The target is a bacterial peptidyl-prolyl cis-trans isomerase, an enzyme that speeds the cis-trans switching of peptide bonds preceding proline.

Target sequence: MKTVKQGDTIRVHYTGRLEDGTVFDSSENRPPLEFTVGEGEVISGLERGVVGMNIGETKIITIPPELGYGHYMKERIFEMDRKKMPGNFNIDVGLRLQMYRADGMPVMVTVIGISENTLTMDANHPLAGKTLIFETKLVEIV

Its site includes a largely hydrophobic pocket formed by Y14, F24, L33, V42, I43, Y69 and F134. Around it lie polar residues such as D25, R30, E34, E41 and H125, and a further surface includes M105, P106 and M108.

The starting design is a helical minibinder of 94 residues: MPKITVEEFLEKLRERGIDLEEAVKTGDKEKIADAMYKIVANNELLDQYARLFRETKDPLLIKAMLEWYKYVLEKNKGYPPVYAVKLIRKIEEQ

The two are predicted to dock like this:
Amino acid sequence: MKTVKQGDTIRVHYTGRLEDGTVFDSSENRPPLEFTVGEGEVISGLERGVVGMNIGETKIITIPPELGYGHYMKERIFEMDRKKMPGNFNIDVGLRLQMYRADGMPVMVTVIGISENTLTMDANHPLAGKTLIFETKLVEIV
Amino acid sequence: MPKITVEEFLEKLRERGIDLEEAVKTGDKEKIADAMYKIVANNELLDQYARLFRETKDPLLIKAMLEWYKYVLEKNKGYPPVYAVKLIRKIEEQ
Repeated sequence: MKTVKQGDTIRVHYTGRLEDGTVFDSSENRPPLEFTVGEGEVISGLERGVVGMNIGETKIITIPPELGYGHYMKERIFEMDRKKMPGNFNIDVGLRLQMYRADGMPVMVTVIGISENTLTMDANHPLAGKTLIFETKLVEIV
Repeated sequence: MPKITVEEFLEKLRERGIDLEEAVKTGDKEKIADAMYKIVANNELLDQYARLFRETKDPLLIKAMLEWYKYVLEKNKGYPPVYAVKLIRKIEEQ
């Protein structure tokens, strides 16, 4: 019986939930996720959790923050001038914005505070500090 | 992996039924998302996309990524899916 090993390229379907049951991600209606175990393509908790799975097996993989998207970091909170906002939306606490680094890469930030002339922004990954629960089905070992 | 140009990559995608160029030019967010999911879900295509993205900064590839990222965040209640995380890691890794 062939089982997932380090270095294998595999295809999986998954549903990702938070501890409160909220679905934050799913491969439903998409091609299965393909990745090579051990190359850091996905979070380490998922990579570790799939080792030993058999084709067709569904496994519940619980991932603590240190093996997921890391701990929440207060130093990733910053202020910006309100005038620098794009002019096309209402600005409310909870608004998620796509900003761009000098190298062109997108960065997601969340508005967490609003004052007269400044916005308080949070550049933490939205899943930082969260325990993640992946229901993962091994479709194929490539 | 052989180095190919952006044009050669786009043709390779079309041969596989993935028309990223048309999707971006028309601004059809669902078609962009469909194409990008197929690219990211396939290691060979993702590797070529990420390399071309980093090396050329081609506006079509950048727009495809940005539009797709916006779309998937909206669809997933602001939580980036594993596919999006995989893409970002691949681009930053190399």

All complexes here are computer models, so every binding outcome is a prediction rather than a measurement. Substitutions are always in the binder. Each design is made from and compared with the reference, the best design so far, which at first is the starting sequence.

Does M to L at position 65 affect predicted binding? It doesn't appear to. Both side chains rest against the target's P106 from helix 5, suggesting that either hydrophobic residue can cover this proline ring. The reference keeps M65.

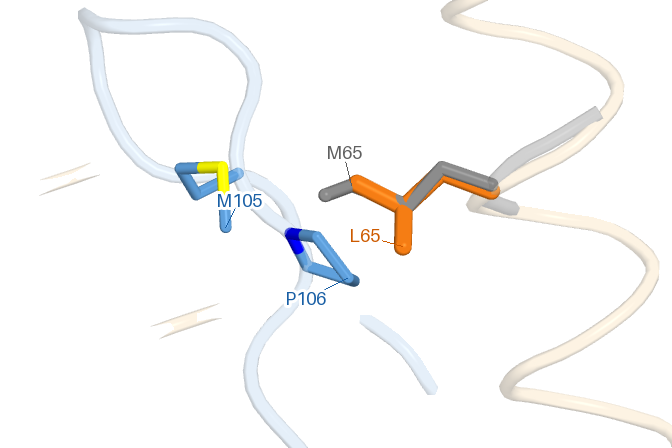
M to L at position 65 beside the target's M105 and P106, with the old side chain gray, the new one orange and target residues blue. Here and below, any dashes link polar atoms that lie close in one sampled model; the text goes by what most predictions agree on, which may be fewer bonds.

Is the design with N to S at position 42 predicted to bind less or more avidly than the reference? About equally avidly, so N42 stays. This loop position only grazes the target's E34 with either side chain. A backbone hydrogen bond to E34 appears at the binder's A41 as one disappears at N43, plausibly an even trade.

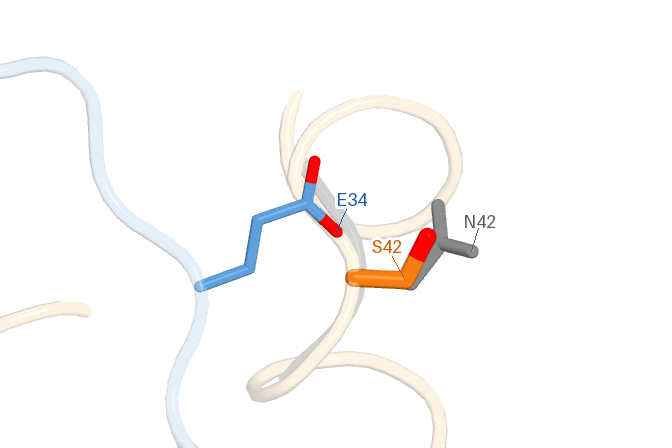
N to S at position 42, with the target's E34.

With N to D at position 43 and K to R at position 86, is binding expected to be tighter? No, far less tight, and both are dropped. In the reference, the binder's N43 hydrogen-bonds to the target's E34 and T36, while K86 bonds to the E34 backbone and forms a salt bridge with E41. The variant has no reliable modeled placement. An aspartate beside E34 could be repelled, but its effect cannot be separated from the arginine's.

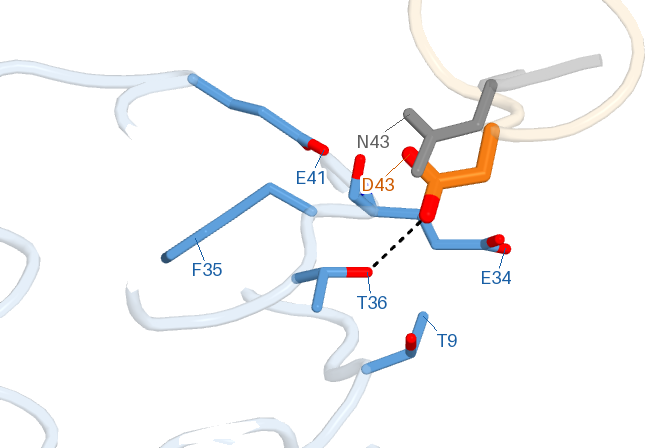
N to D at position 43, near the target's E34, F35, T36 and E41.

How would you describe the predicted impact of V to E at position 85? Positive, most likely. Valine on helix 6 lies against the target's Y69. Glutamate keeps that contact and adds a hydrogen bond to the target's H125, so the gain probably comes from a carboxylate reaching a polar partner that valine cannot use. This design becomes the reference.

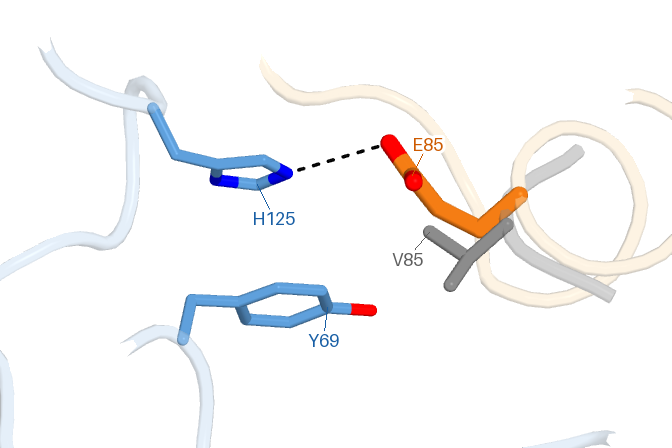
V to E at position 85, with the target's Y69 and H125.

Do P to K at position 81 and V to K at position 82 affect predicted binding? They seem to: it weakens greatly, and neither is kept. The binder's P81 only brushes the target's D25, but V82 nestles among Y14, L33, V42 and F134. The variant cannot be placed with confidence. Burying a charge in that pocket is a plausible cause, though losing the proline may matter too.

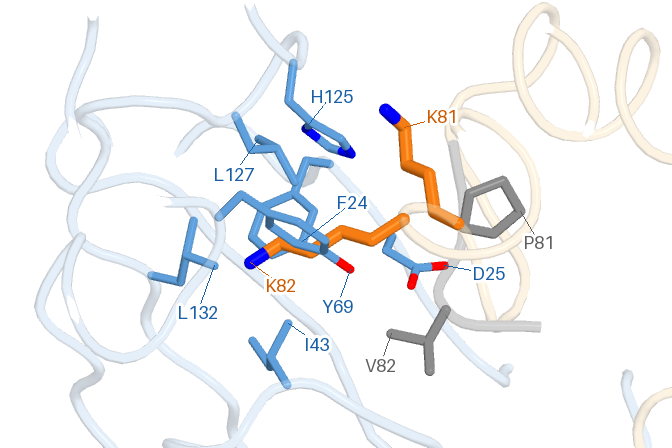
P to K at position 81 and V to K at position 82, overlaid on the reference pose near the target's F24, D25, I43 and Y69.

Would K to L at position 12 with L to V at position 73 give less or more avid binding in the model? More avid, and both enter the reference. Position 12, on helix 1, has no lasting target contact with either residue. L73 has none in the outgoing reference, whereas V73 settles against the target's M108. That hydrophobic contact may help, but an effect of L12 on the binder's own fold cannot be excluded.

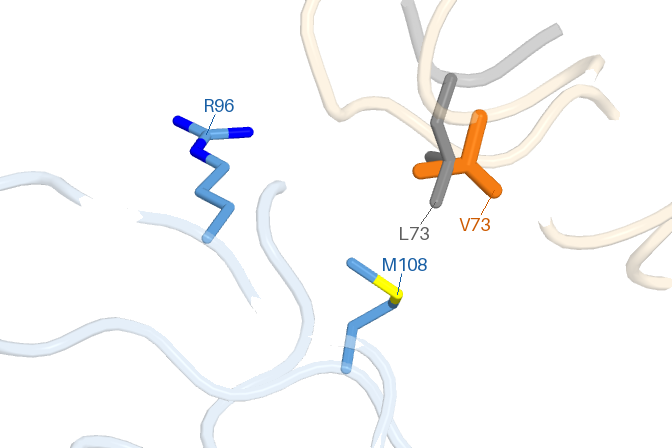
L to V at position 73, with the target's R96 and M108.

Is the design with F in place of P at position 81 predicted to bind more tightly? No, much less tightly, so proline stays. Phenylalanine presses on the target's D25, which proline hardly reaches. Meanwhile the binder's L66, Y69 and K70 lose their contacts with the target's Y100, M108 and Q98, respectively. The rigid proline may shape this loop so that helix 5 and helix 6 can engage together.

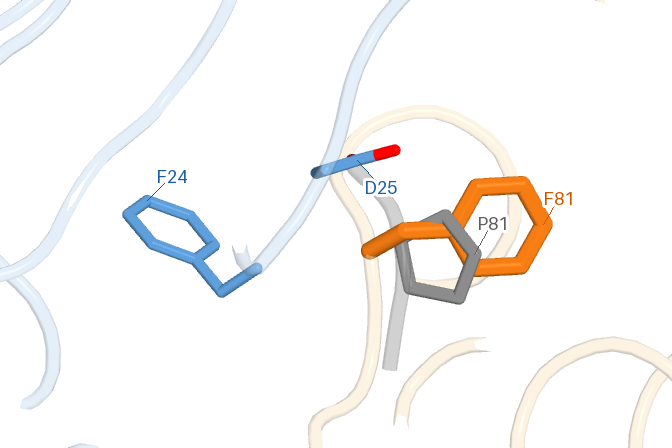
P to F at position 81, with the target's F24 and D25.

What is the expected impact of F to Y at position 53 together with E to K at position 93? Negligible, most likely, and the reference is unchanged. The binder's F53 leans on the target's M105, while tyrosine only skims it. K93 gains a salt bridge and a bond to the backbone of the target's E39, where E93 has no steady partner. A loss and a gain may cancel, or both may be minor.

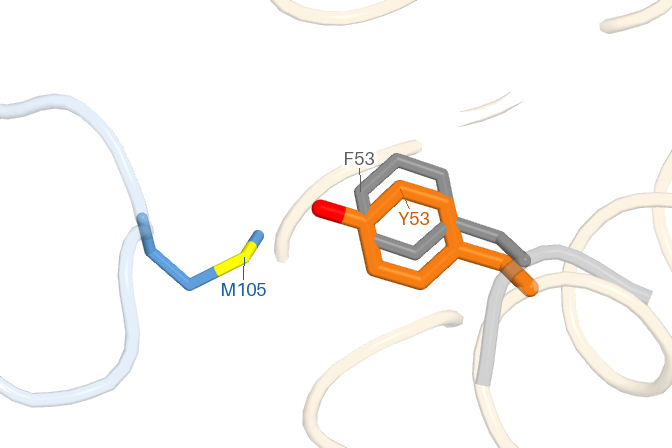
F to Y at position 53, with the target's M105.

Does K to E at position 70 alter predicted binding? It doesn't appear to, and K70 remains. This helix 5 residue hydrogen-bonds to the target's Q98 through its own backbone. The bond survives the substitution, which probably explains why reversing the charge matters so little.

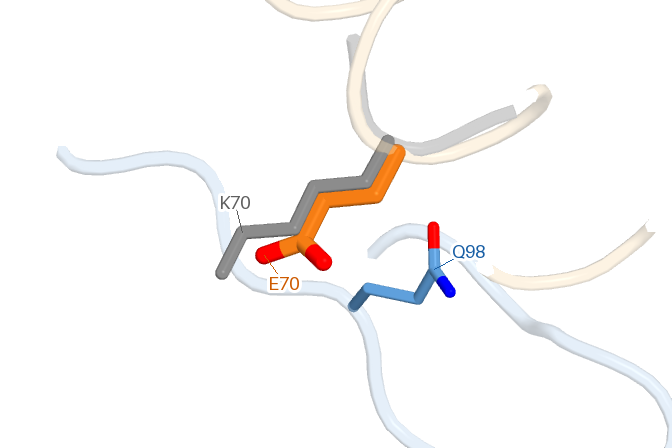
K to E at position 70, with the target's Q98.

With V to R at position 82 and I to S at position 88, is predicted binding less or more avid? Far less avid, and both are discarded. Arginine forms a salt bridge with the target's D25 and a hydrogen bond to its Y69, but gives up valine's contact with L33. Serine largely withdraws from the target's M105 and P106, which isoleucine covers. The new polar bonds apparently cannot repay the lost hydrophobic fit, though either substitution could dominate.

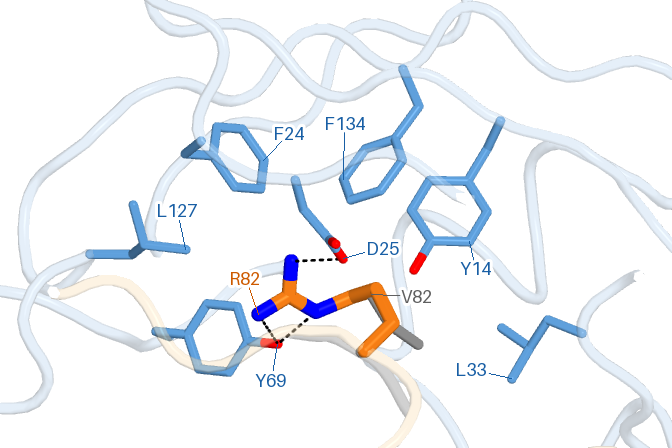
V to R at position 82, among the target's Y14, D25, L33, Y69 and F134.

Does E to K at position 85 make the modeled binding tighter? No, it makes it far weaker, so E85 stays. Lysine leaves the target's Y69 and H125 and lies against V42 and I43 instead. The hydrogen bond to H125 disappears and a positive charge moves toward hydrophobic residues, supporting the idea that this spot suits an acceptor such as glutamate.

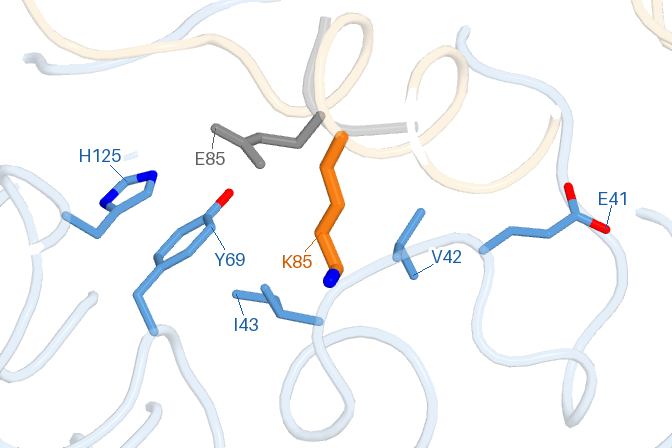
E to K at position 85, with the target's V42, I43, Y69 and H125.

How would you describe the computed effect of I to L at position 91 with E to K at position 93? Positive, most likely, and both join the reference. K93 hydrogen-bonds to the backbone of the target's E39, which E93 does not, and lysine should suit that acidic neighborhood. Yet L91 touches the target's M105 less than isoleucine does, and the binder's I88 loses M105 too. Since K93 brings no net gain when paired with Y53, the contacts do not fully explain this result.

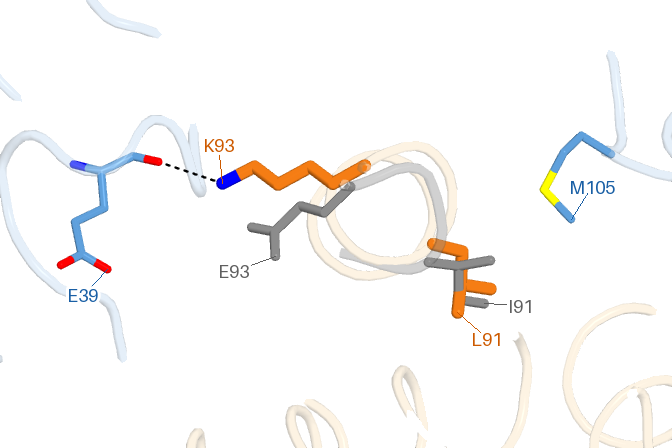
I to L at position 91 and E to K at position 93, with the target's M105 and E39.

Do F to L at position 53 and P to Y at position 80 change predicted binding? They seem to: it weakens sharply, and the reference stands. Leucine loses phenylalanine's contact with the target's M105. The binder's P80 fits against the target's H125 and P126, whereas tyrosine turns to M108. The bulky ring may unseat the loop, although the two substitutions are not tested separately.

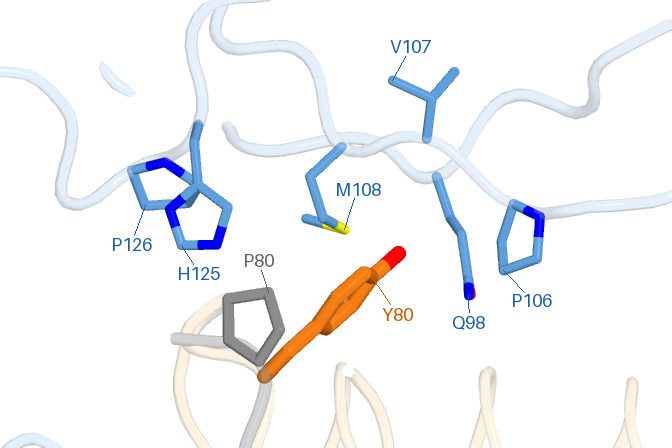
P to Y at position 80, with the target's M108, H125 and P126.

Should we expect less or more avid binding from K to I at position 77 with Y to Q at position 83? Less avid, so neither is kept. Position 77 merely shifts from grazing the target's R96 to grazing T22 and V23. The binder's Y83 spreads across the target's Y14, S27, R30 and L33. Glutamine hydrogen-bonds to R30 and still reaches L33 and the P31 backbone, but loses Y14 and S27, making the missing aromatic surface the likelier cause.

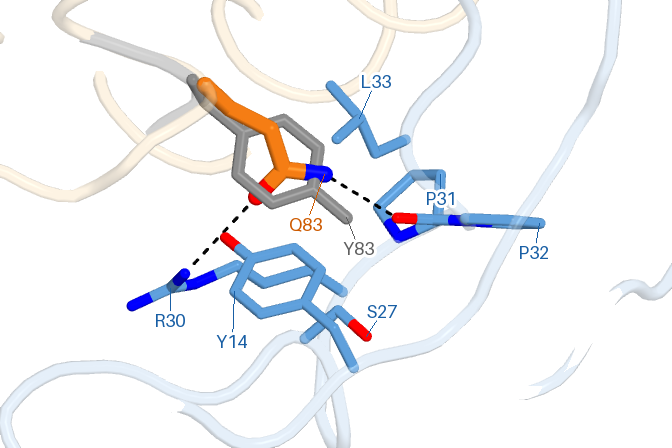
Y to Q at position 83, with the target's Y14, S27, R30, P31 and L33.

With P to G at position 80 and E to D at position 85, is the design predicted to bind more tightly? No, far less tightly, and both are set aside. Aspartate keeps the hydrogen bond to the target's H125 and adds one to its Y69. Glycine abandons H125 and P126 and only brushes D25. Losing proline's ring and stiffness seems the stronger explanation, though the shorter acid may contribute.

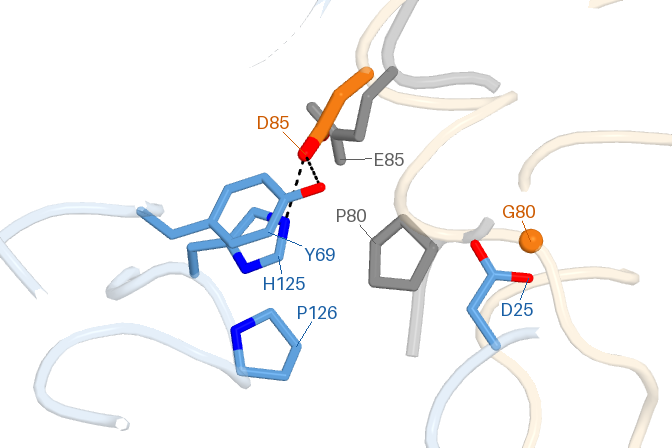
P to G at position 80 and E to D at position 85, with the target's D25, Y69, H125 and P126.

What impact is Y to L at position 37 expected to have? Negligible, most likely, so Y37 remains. Tyrosine on helix 3 lies against the target's R30, and leucine touches both R30 and P31. This peripheral contact does not appear to need an aromatic ring.

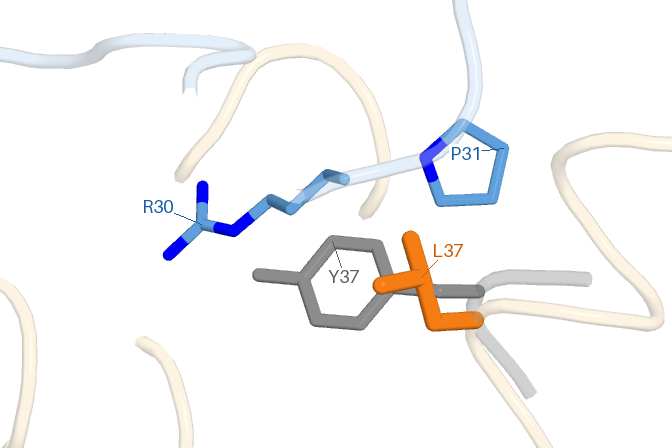
Y to L at position 37, with the target's R30 and P31.

Do N to D at position 76 and K to I at position 86 affect modeled binding? They seem to: it weakens, and neither is adopted. Aspartate loses asparagine's hydrogen bond to the backbone of the target's F24. Isoleucine reaches the target's L33 and V42 but forfeits lysine's salt bridge with E41 and its bond to the E34 backbone. Both substitutions remove a hydrogen-bond donor, and either loss could be responsible.

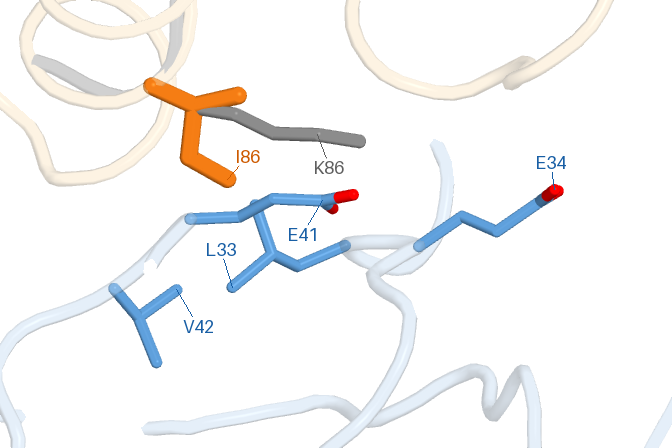
K to I at position 86, with the target's L33, E34, E41 and V42.

Is the design with Y to D at position 83 and E to D at position 85 predicted to bind less or more avidly? Less avidly, so the reference holds. D85 again bonds to the target's Y69 and H125. D83 gains a salt bridge with the target's R30 and a hydrogen bond to Y14, but loses tyrosine's broad contact and brings a negative charge near the target's D25. As with glutamine, polar bonds seem a poor replacement for the ring, although D85 may share the cost.

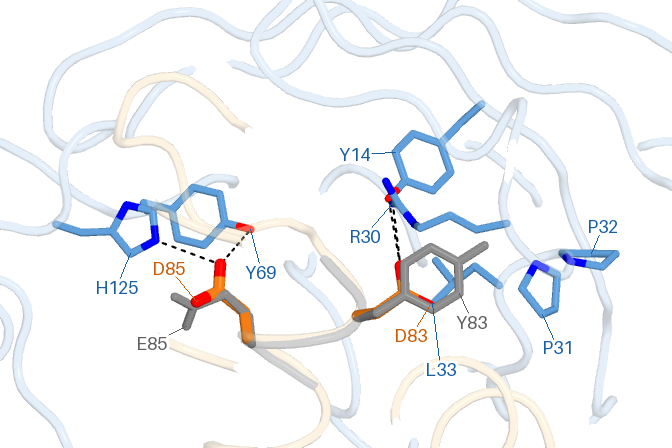
Y to D at position 83 and E to D at position 85, with the target's Y14, R30, L33, Y69 and H125.

The best design overall carries K to L at position 12, L to V at 73, V to E at 85, I to L at 91 and E to K at 93. It is predicted to bind far better than the starting design, with a confidently modeled interface.

Final sequence: MPKITVEEFLELLRERGIDLEEAVKTGDKEKIADAMYKIVANNELLDQYARLFRETKDPLLIKAMLEWYKYVVEKNKGYPPVYAEKLIRKLEKQ

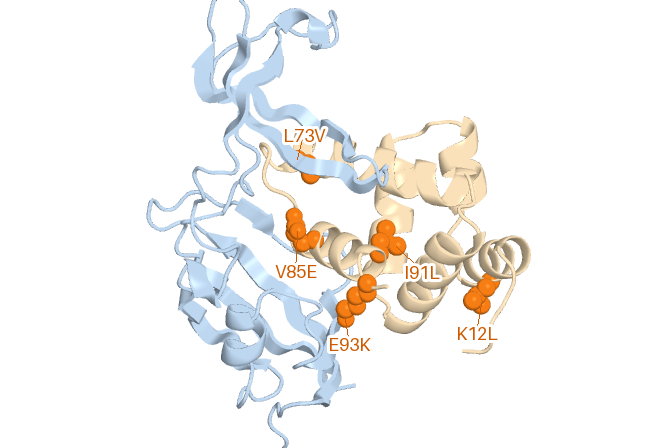
The final complex, with the target pale blue, the binder pale orange and side chains that differ from the start as orange spheres.

Against this target, the predictions favor an interface centered on helix 6 and the loop before it. The binder's Y79 and P80 cover the target's P126 and its neighbors, and proline at 81 appears to hold the loop in shape. Position 82 seems to need a compact hydrophobic side chain for the pocket, and 83 an aromatic one spanning the target's Y14, R30 and L33. Glutamate at 85, bonding to the target's H125, is the only substitution predicted to help on its own.

Around this core, the models favor hydrogen-bond donors at binder positions 43, 76 and 86, with lysine at 86 facing the target's E41 and perhaps another at 93 facing E39. They also favor hydrophobic residues at 53, 73 and 88 against the target's M105, P106 and M108, though all this evidence comes from paired substitutions. Binder positions 37, 42, 65 and 70 tolerate the replacements tried. The predictions argue against replacing either loop proline, putting a long charged side chain at 82 or lysine at 85, and trading broad hydrophobic contact for new polar bonds.